Biochemist: The site on CopZ, a bacterial copper chaperone, is a mostly helical surface where charged side chains lie beside nonpolar ones. A binder has to make up for the water it strips from any charge it buries. How does a nanobody manage that?

The target sequence: MAKQVFGVKGMHCSACVMTLEGLEDELAGVRSLKVSLHKQRAEIDYDENKISEDEIRRAFEREGYGLIRT

The starting nanobody: QLQLVESGGGLVQAGGSMRLSCAASGTPRSYKNGWHRQAPGKQRELVARIDSYGDGRDDSVKGRFTISRDNTKNTVYLQMNSLKVEDTAVYYCAAHRPLSHILLDHRLGYWGQGTQVTVSS

A model of the two together, with the target as the first chain:
Amino acid sequence: MAKQVFGVKGMHCSACVMTLEGLEDELAGVRSLKVSLHKQRAEIDYDENKISEDEIRRAFEREGYGLIRT
Amino acid sequence: QLQLVESGGGLVQAGGSMRLSCAASGTPRSYKNGWHRQAPGKQRELVARIDSYGDGRDDSVKGRFTISRDNTKNTVYLQMNSLKVEDTAVYYCAAHRPLSHILLDHRLGYWGQGTQVTVSS
């Protein structure tokens, strides 16, 4: 299990937060995805045996957001 | 055209409860539903959302709020319990299309006009 905090690019409203936190529902292996608009960050708990950081980043990119290692 | 109308807001004492309603006309079931709020001087924030399984998820209120949807009435509810003065805000109902499609518009969502919730100490 990995727990990491990432920067998020392109996030500017609470609708962005709803969209991004909804990725938890679609990404097998992600146990928790919490997004802070104020901090421009995502805190993600995931099973690295089921999903990679790159797969999570690509899912963010498909929704139009950048995921940046801090 | 999709319209969302919030109701149920008002004045409530701290520790109290209140239920907000969001009536939707013309809302396709594929839209994602959530409640957001905006306190004076703050950015609008997500409070609760319906997940992909139709179950409610609260976001920033530590389990005090419950979102639900009644598909027969096309209505989304927000049950707010253990209210605190910091919950004072305008509450907005939102319906958003998932933005994972190739030809997305950043504004593919609908908002209600908002309902004021005021929590007094």

Structural biologist: Every structure here is a prediction, and every binding outcome is inferred from those models rather than measured. The starting nanobody has no reliable placement on CopZ. Numbering runs sequentially along each chain, not by an antibody scheme.

Biochemist: What does Y53K+R57L+H96L+S100Y do, in the binder's CDR2 and CDR3?

Structural biologist: The predicted effect is positive, and this mutant becomes the current lead. A defined pose appears, with L96 against target M18, a reasonable nonpolar pairing. K53 only grazes target D25 and E26, while L57 and Y100 make no consistent contact. With all four changed together, none can take the credit alone.

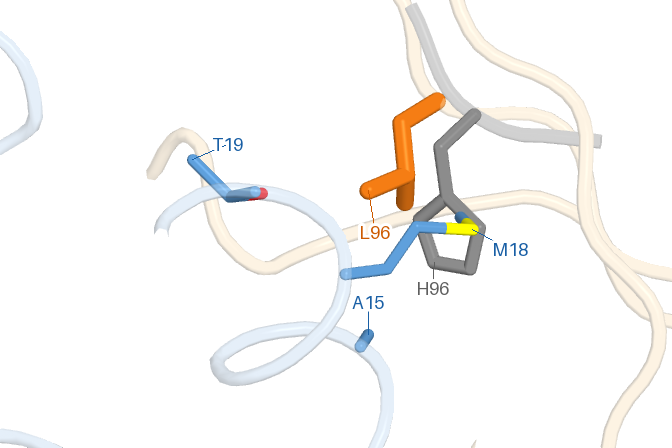
H96L is shown near target A15, M18 and T19, with the old side chain gray, the new one orange and target residues blue. In every panel, a dashed line is a polar contact in that particular model; a bond that most other predictions lack is treated as absent in the text.

Biochemist: And K32H+G54H+H106I+R107Y, made on that lead?

Structural biologist: It is a far poorer predicted binder, and cannot be placed reliably. In the lead, K32 in CDR1 forms a salt bridge with target E26, G54 skims D25, and H106 and R107 rest on target E63 and Y65. Giving up two positive charges at an acidic surface may be the cost.

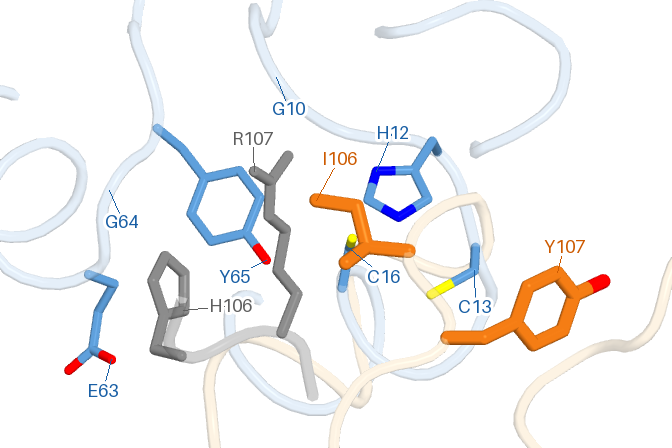
H106I and R107Y are shown with target H12, C13, E63 and Y65.

Biochemist: What about G34R+G54R+R107L?

Structural biologist: The predicted effect is strongly negative, with no dependable pose. The glycines lightly touch target M18 and D25, so arginines may not fit, and the arginine against target Y65 is replaced too. More net positive charge is evidently not enough.

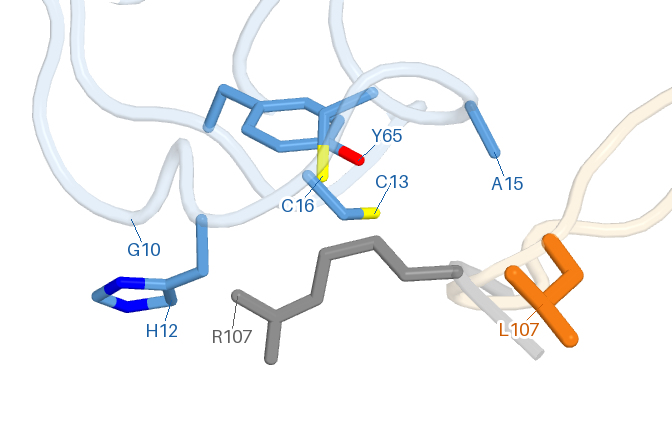
R107L is shown with target H12, C13, C16 and Y65.

Biochemist: How does G56R fare, in CDR2?

Structural biologist: It is a poorer predicted binder, so the lead stands. Where glycine has no lasting contact, R56 forms a salt bridge with target E24, and binder Q43 and L99 also gain contacts. But binder R49 leaves target G22, and binder D59 loses its bridge to target K34. These trades do not clearly explain the decline.

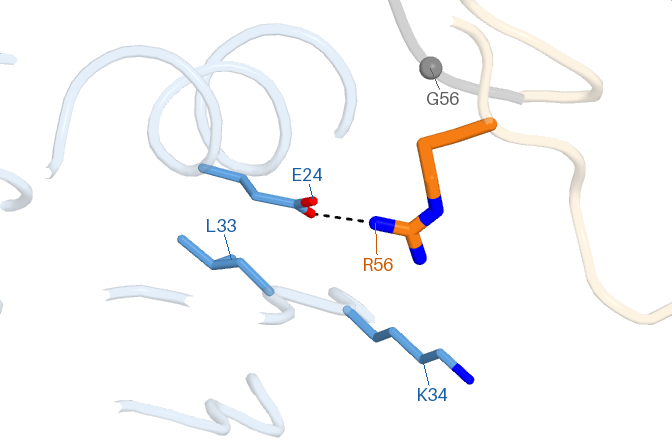
G56R is shown with target E24, L33 and K34.

Biochemist: What happens with R49L, in the same loop?

Structural biologist: The predicted effect is strongly negative. R49 lies across target M18, E21 and G22, hydrogen-bonds to the E21 backbone and pairs with D25. Leucine can offer packing but neither polar interaction, which probably explains why the pose becomes uncertain.

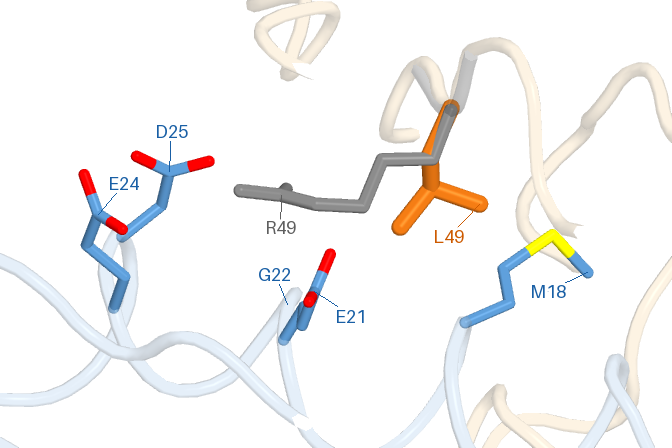
R49L is shown with target M18, E21, G22 and D25.

Biochemist: And G54H+L96E+H106Y+R107M?

Structural biologist: That is a much poorer predicted binder, without a settled placement. L96E would put a carboxylate against nonpolar target M18, but the residues touching target D25, E63 and Y65 also change, so the cause is unresolved.

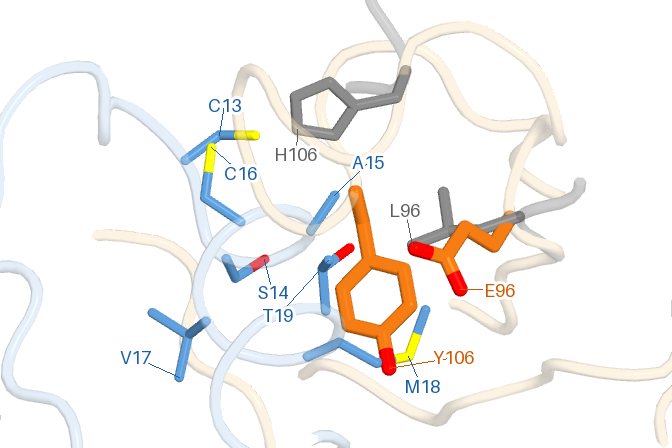
H106Y and L96E are shown with target C13 through T19.

Biochemist: What does K32A+K53M+L96V give?

Structural biologist: A large negative predicted effect, and no trustworthy pose. Alanine cannot keep the bridge to target E26, methionine removes a positive charge near target D25 and E26, and valine has less reach toward target M18. Any of these could contribute.

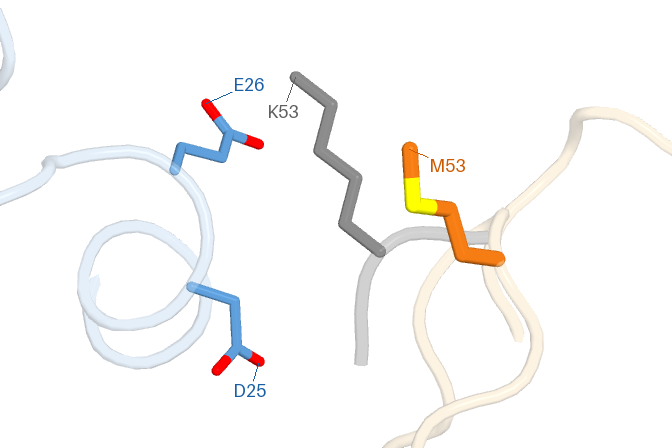
K53M is shown with target D25 and E26.

Biochemist: What about H106Y alone, in CDR3?

Structural biologist: It is a far poorer predicted binder. Histidine sits against target E63, whereas the tyrosine mutant has no reliable position, perhaps because the larger ring does not fit. This mutation could be enough to explain the earlier combination containing it.

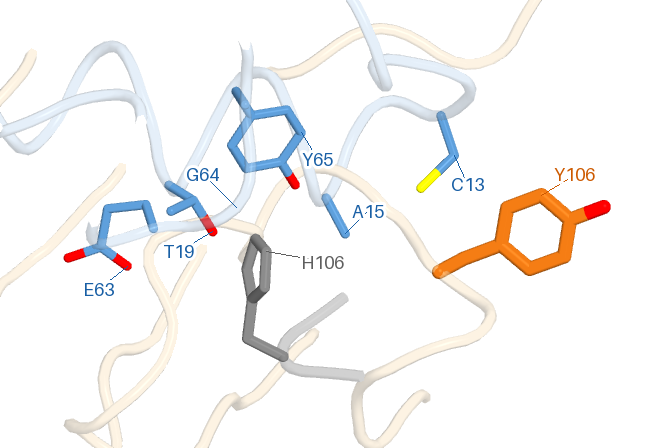
H106Y is shown with target T19, E63, G64 and Y65.

Biochemist: And H106R?

Structural biologist: Again the predicted effect is strongly negative, and the pose is uncertain. Arginine might seem a natural partner for target E63, but both replacements suggest that histidine's size or hydrogen-bonding geometry matters more here than charge.

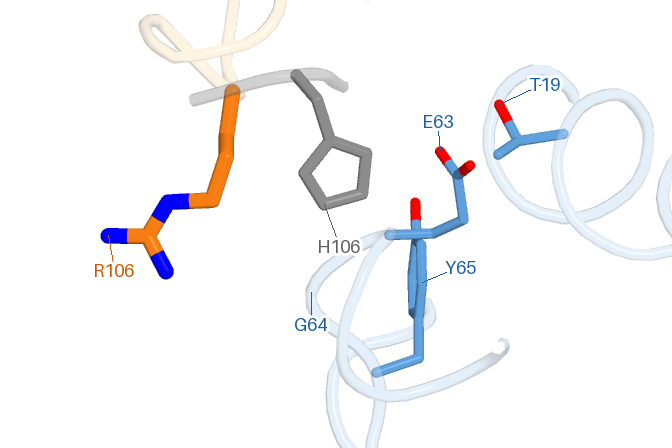
H106R is shown with target T19, E63, G64 and Y65.

Biochemist: How about R49S?

Structural biologist: It makes a much poorer predicted binder, with no secure placement. Serine is polar, but too short to span target M18, E21 and G22, and has no charge to offer D25. Together with leucine, it suggests this position needs arginine's reach and charged tip.

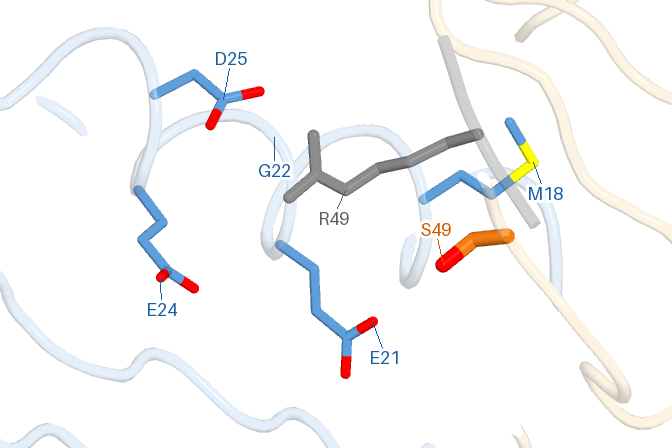
R49S is shown with target M18, E21, G22 and D25.

Biochemist: What does G109F do, in CDR3?

Structural biologist: It gives a better predicted binder and becomes the current lead. Glycine makes no regular contact, while phenylalanine covers target A15 and M18, plausibly burying nonpolar surface. The pose also shifts: binder K32 and R49 gain salt bridges to target D25 and E21, and binder Q43 hydrogen-bonds to the target H12 backbone. Binder D51 is no longer close to the like charge of target E26, though binder D59 loses its bridge to target K34.

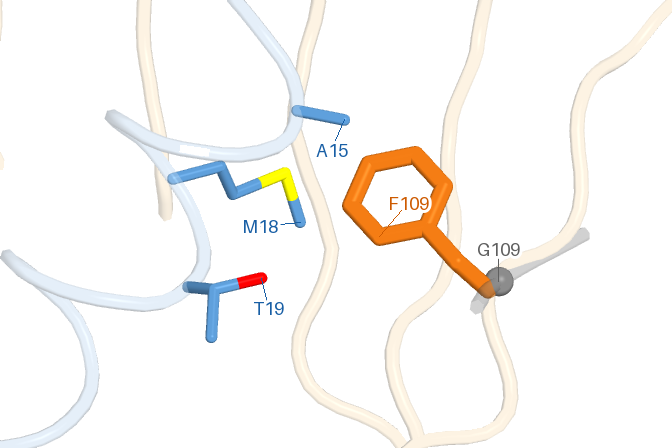
G109F is shown with target A15, M18 and T19.

Biochemist: From there, what of G34E+R107H+F109W?

Structural biologist: The predicted effect is strongly negative, leaving no dependable pose. R107 now bridges to target E26 and E63, which a mostly neutral histidine would struggle to do. Glutamate beside target M18, or a larger ring on target A15 and M18, might also interfere.

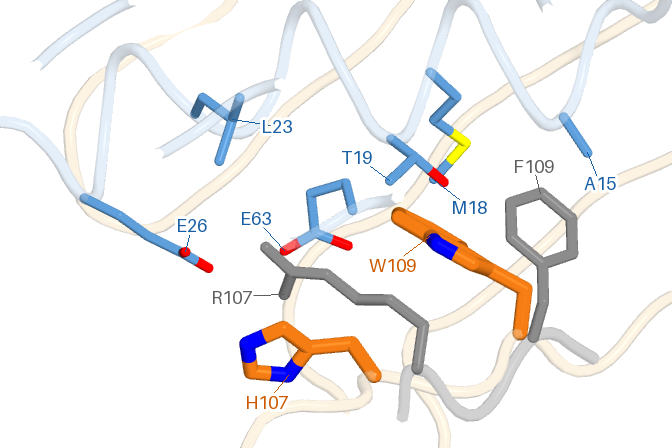
R107H and F109W are shown with target A15, M18, E26 and E63.

Biochemist: And L96H, restoring the starting residue?

Structural biologist: That is a poorer predicted binder, so leucine stays. Either side chain rests on target T19 in this pose, but with histidine, binder R107 loses its bridge to target E26 and binder Q43 leaves target L37. Leucine's advantage may therefore be partly indirect.

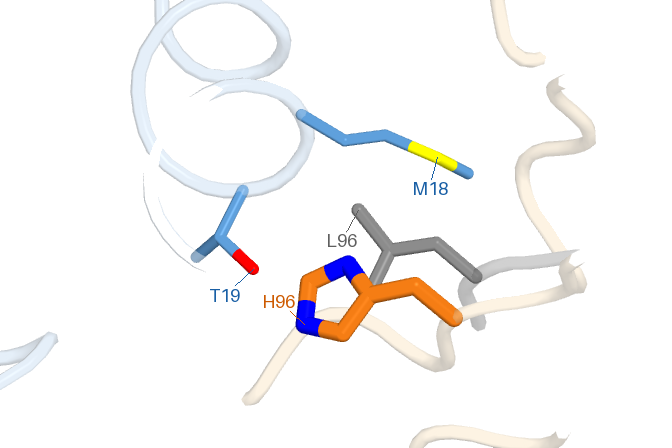
L96H is shown with target M18 and T19.

Biochemist: What about D51G, in CDR2?

Structural biologist: The predicted effect is positive, making this the current lead. D51 presses against target D25, acid against acid, whereas glycine only brushes it. The backbone of binder S52 gains a hydrogen bond to D25. That bond and the relief of repulsion probably outweigh losing binder K32's bridge to D25 and binder Q43's contact with target L37.

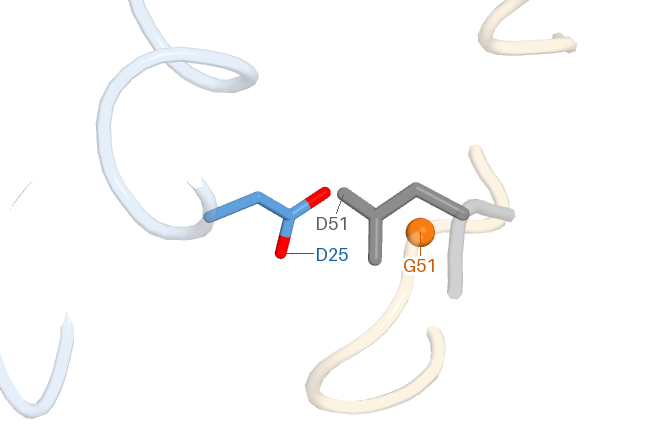
D51G is shown with target D25.

Biochemist: How does S52K+G56R+P98L compare?

Structural biologist: It is a better predicted binder, and all three mutations enter the current lead. K52 keeps the backbone hydrogen bond to target D25, packs against it and adds a salt bridge to E26. Position 56 goes from no consistent contact to pairing with target E21 and lying against target K34. In CDR3, proline only grazes target E26, while L98 settles on G22, L23 and E26. G56R alone is unfavorable in an earlier lead, where it pairs with target E24, so either its setting matters or its companions compensate.

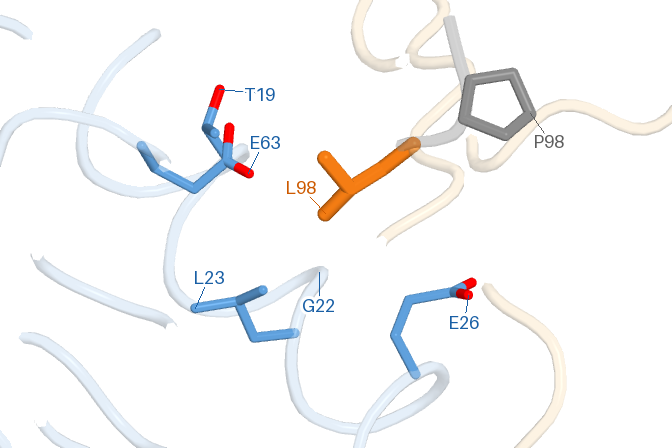
P98L is shown with target G22, L23 and E26.

Biochemist: And L99R, next door?

Structural biologist: The predicted effect is about neutral, and it is not kept. Both side chains merely skim target E26 and R62, so the added charge finds no firm partner.

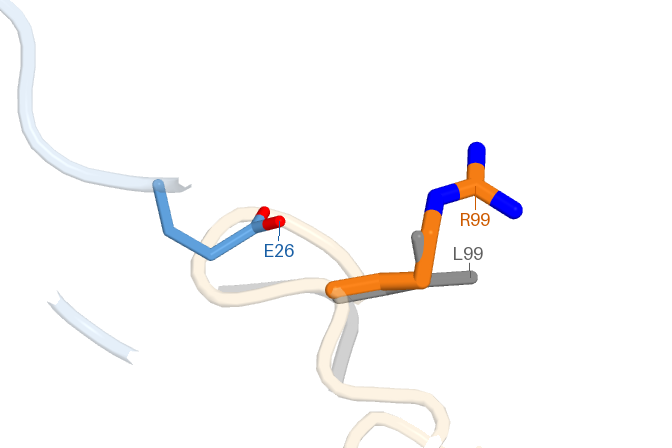
L99R is shown with target E26.

Biochemist: What does K52E+L99K+H106S do?

Structural biologist: Its predicted effect is negative. E52 retains the packing and backbone bond with target D25 but loses the bridge to E26. Serine gives up histidine's packing on target R62 and hydrogen bond to E63, and binder R107 loses its bond to the E63 backbone. K99 remains peripheral, so the other two are likelier causes.

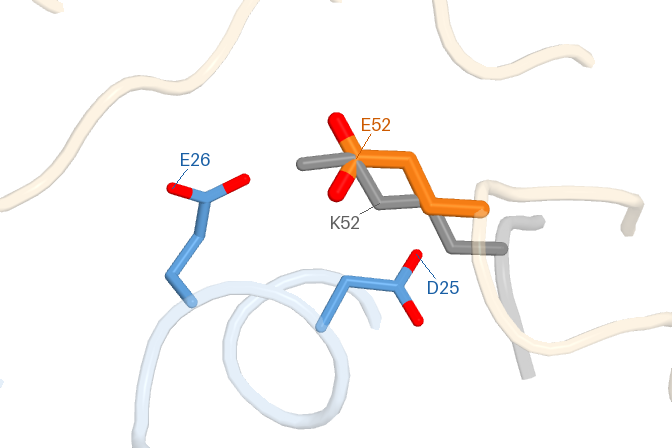
K52E is shown with target D25 and E26.

Biochemist: What about I102E, in CDR3?

Structural biologist: Predicted binding is essentially unchanged, and the lead keeps isoleucine. Both residues hydrogen-bond to target R62 through their backbone, which may be why such different side chains are tolerated.

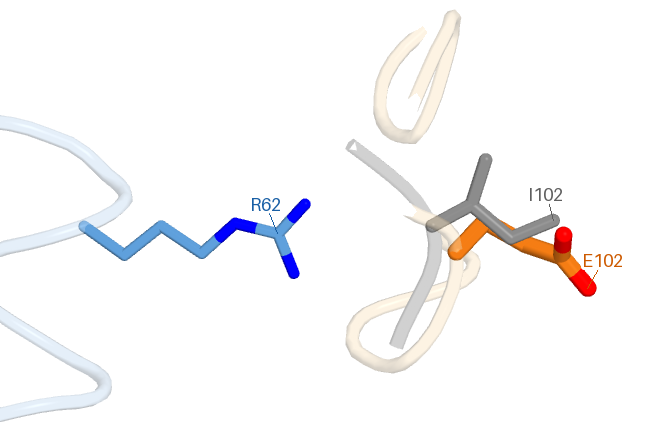
I102E is shown with target R62.

Biochemist: And R56K+A94V+H101G+L103F?

Structural biologist: It is a far poorer predicted binder. K56 pairs with target E24, replacing arginine's contacts with E21 and K34. V94 still meets target M18, G101 still grazes target R62, and F103 loses a faint contact with R62. Elsewhere, binder K32 comes off target D25, binder R49 loses its bond to the target L33 backbone, and binder K52 its bridge to target E26. The switch to E24 echoes the lone G56R mutant, but R56K is not isolated here.

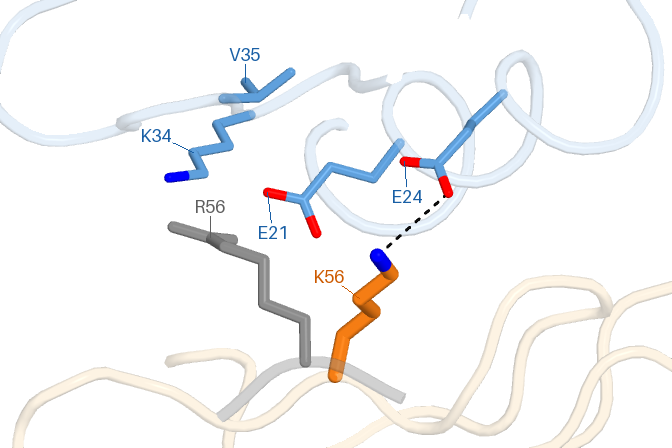
R56K is shown with target E21, E24, K34 and V35.

Biochemist: Which design comes out best overall?

Structural biologist: The lead carrying D51G+S52K+Y53K+G56R+R57L+H96L+P98L+S100Y+G109F. It is a far better predicted binder than the start, with a confidently modelled interface.

Its sequence: QLQLVESGGGLVQAGGSMRLSCAASGTPRSYKNGWHRQAPGKQRELVARIGKKGDRLDDSVKGRFTISRDNTKNTVYLQMNSLKVEDTAVYYCAALRLLYHILLDHRLFYWGQGTQVTVSS

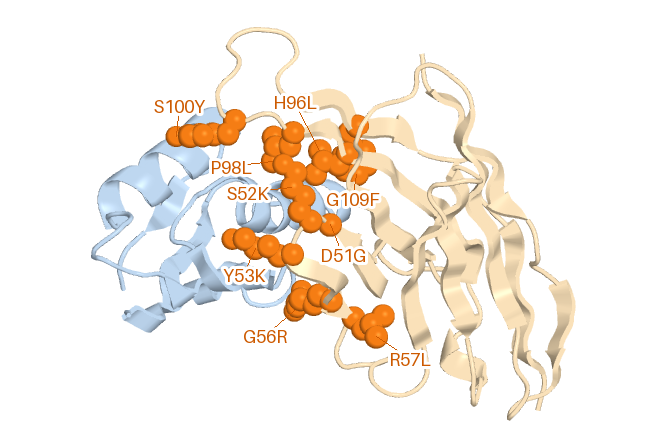
The whole final complex is shown with the target pale blue, the binder pale orange and side chains that differ from the start as orange spheres.

Biochemist: So what does this target want from a binder?

Structural biologist: The predictions favor long, positive side chains along its acidic helix: binder K32 and K52 at target E26, R49 at E21 and E24, and R56 at E21. Binder K53 adds hydrogen bonds to the backbone of target E24 and V30.

They also favor nonpolar cover for target M18, from binder A94, L96 and F109, helped by framework H36 and L46. Nearby, binder L98 lies on target G22 and L23, and Y100 on E26, L27, A59 and R62. At target E63, the preferred partners are binder H106 and R107. Binder positions 99 and 102 tolerate the charged replacements tried singly.

The models argue against an acid at binder position 51, facing target D25, against shortening R49 or enlarging H106, and against histidine at 96. Added positive charge appears useful only where it reaches a suitable partner without unsettling the contacts around it.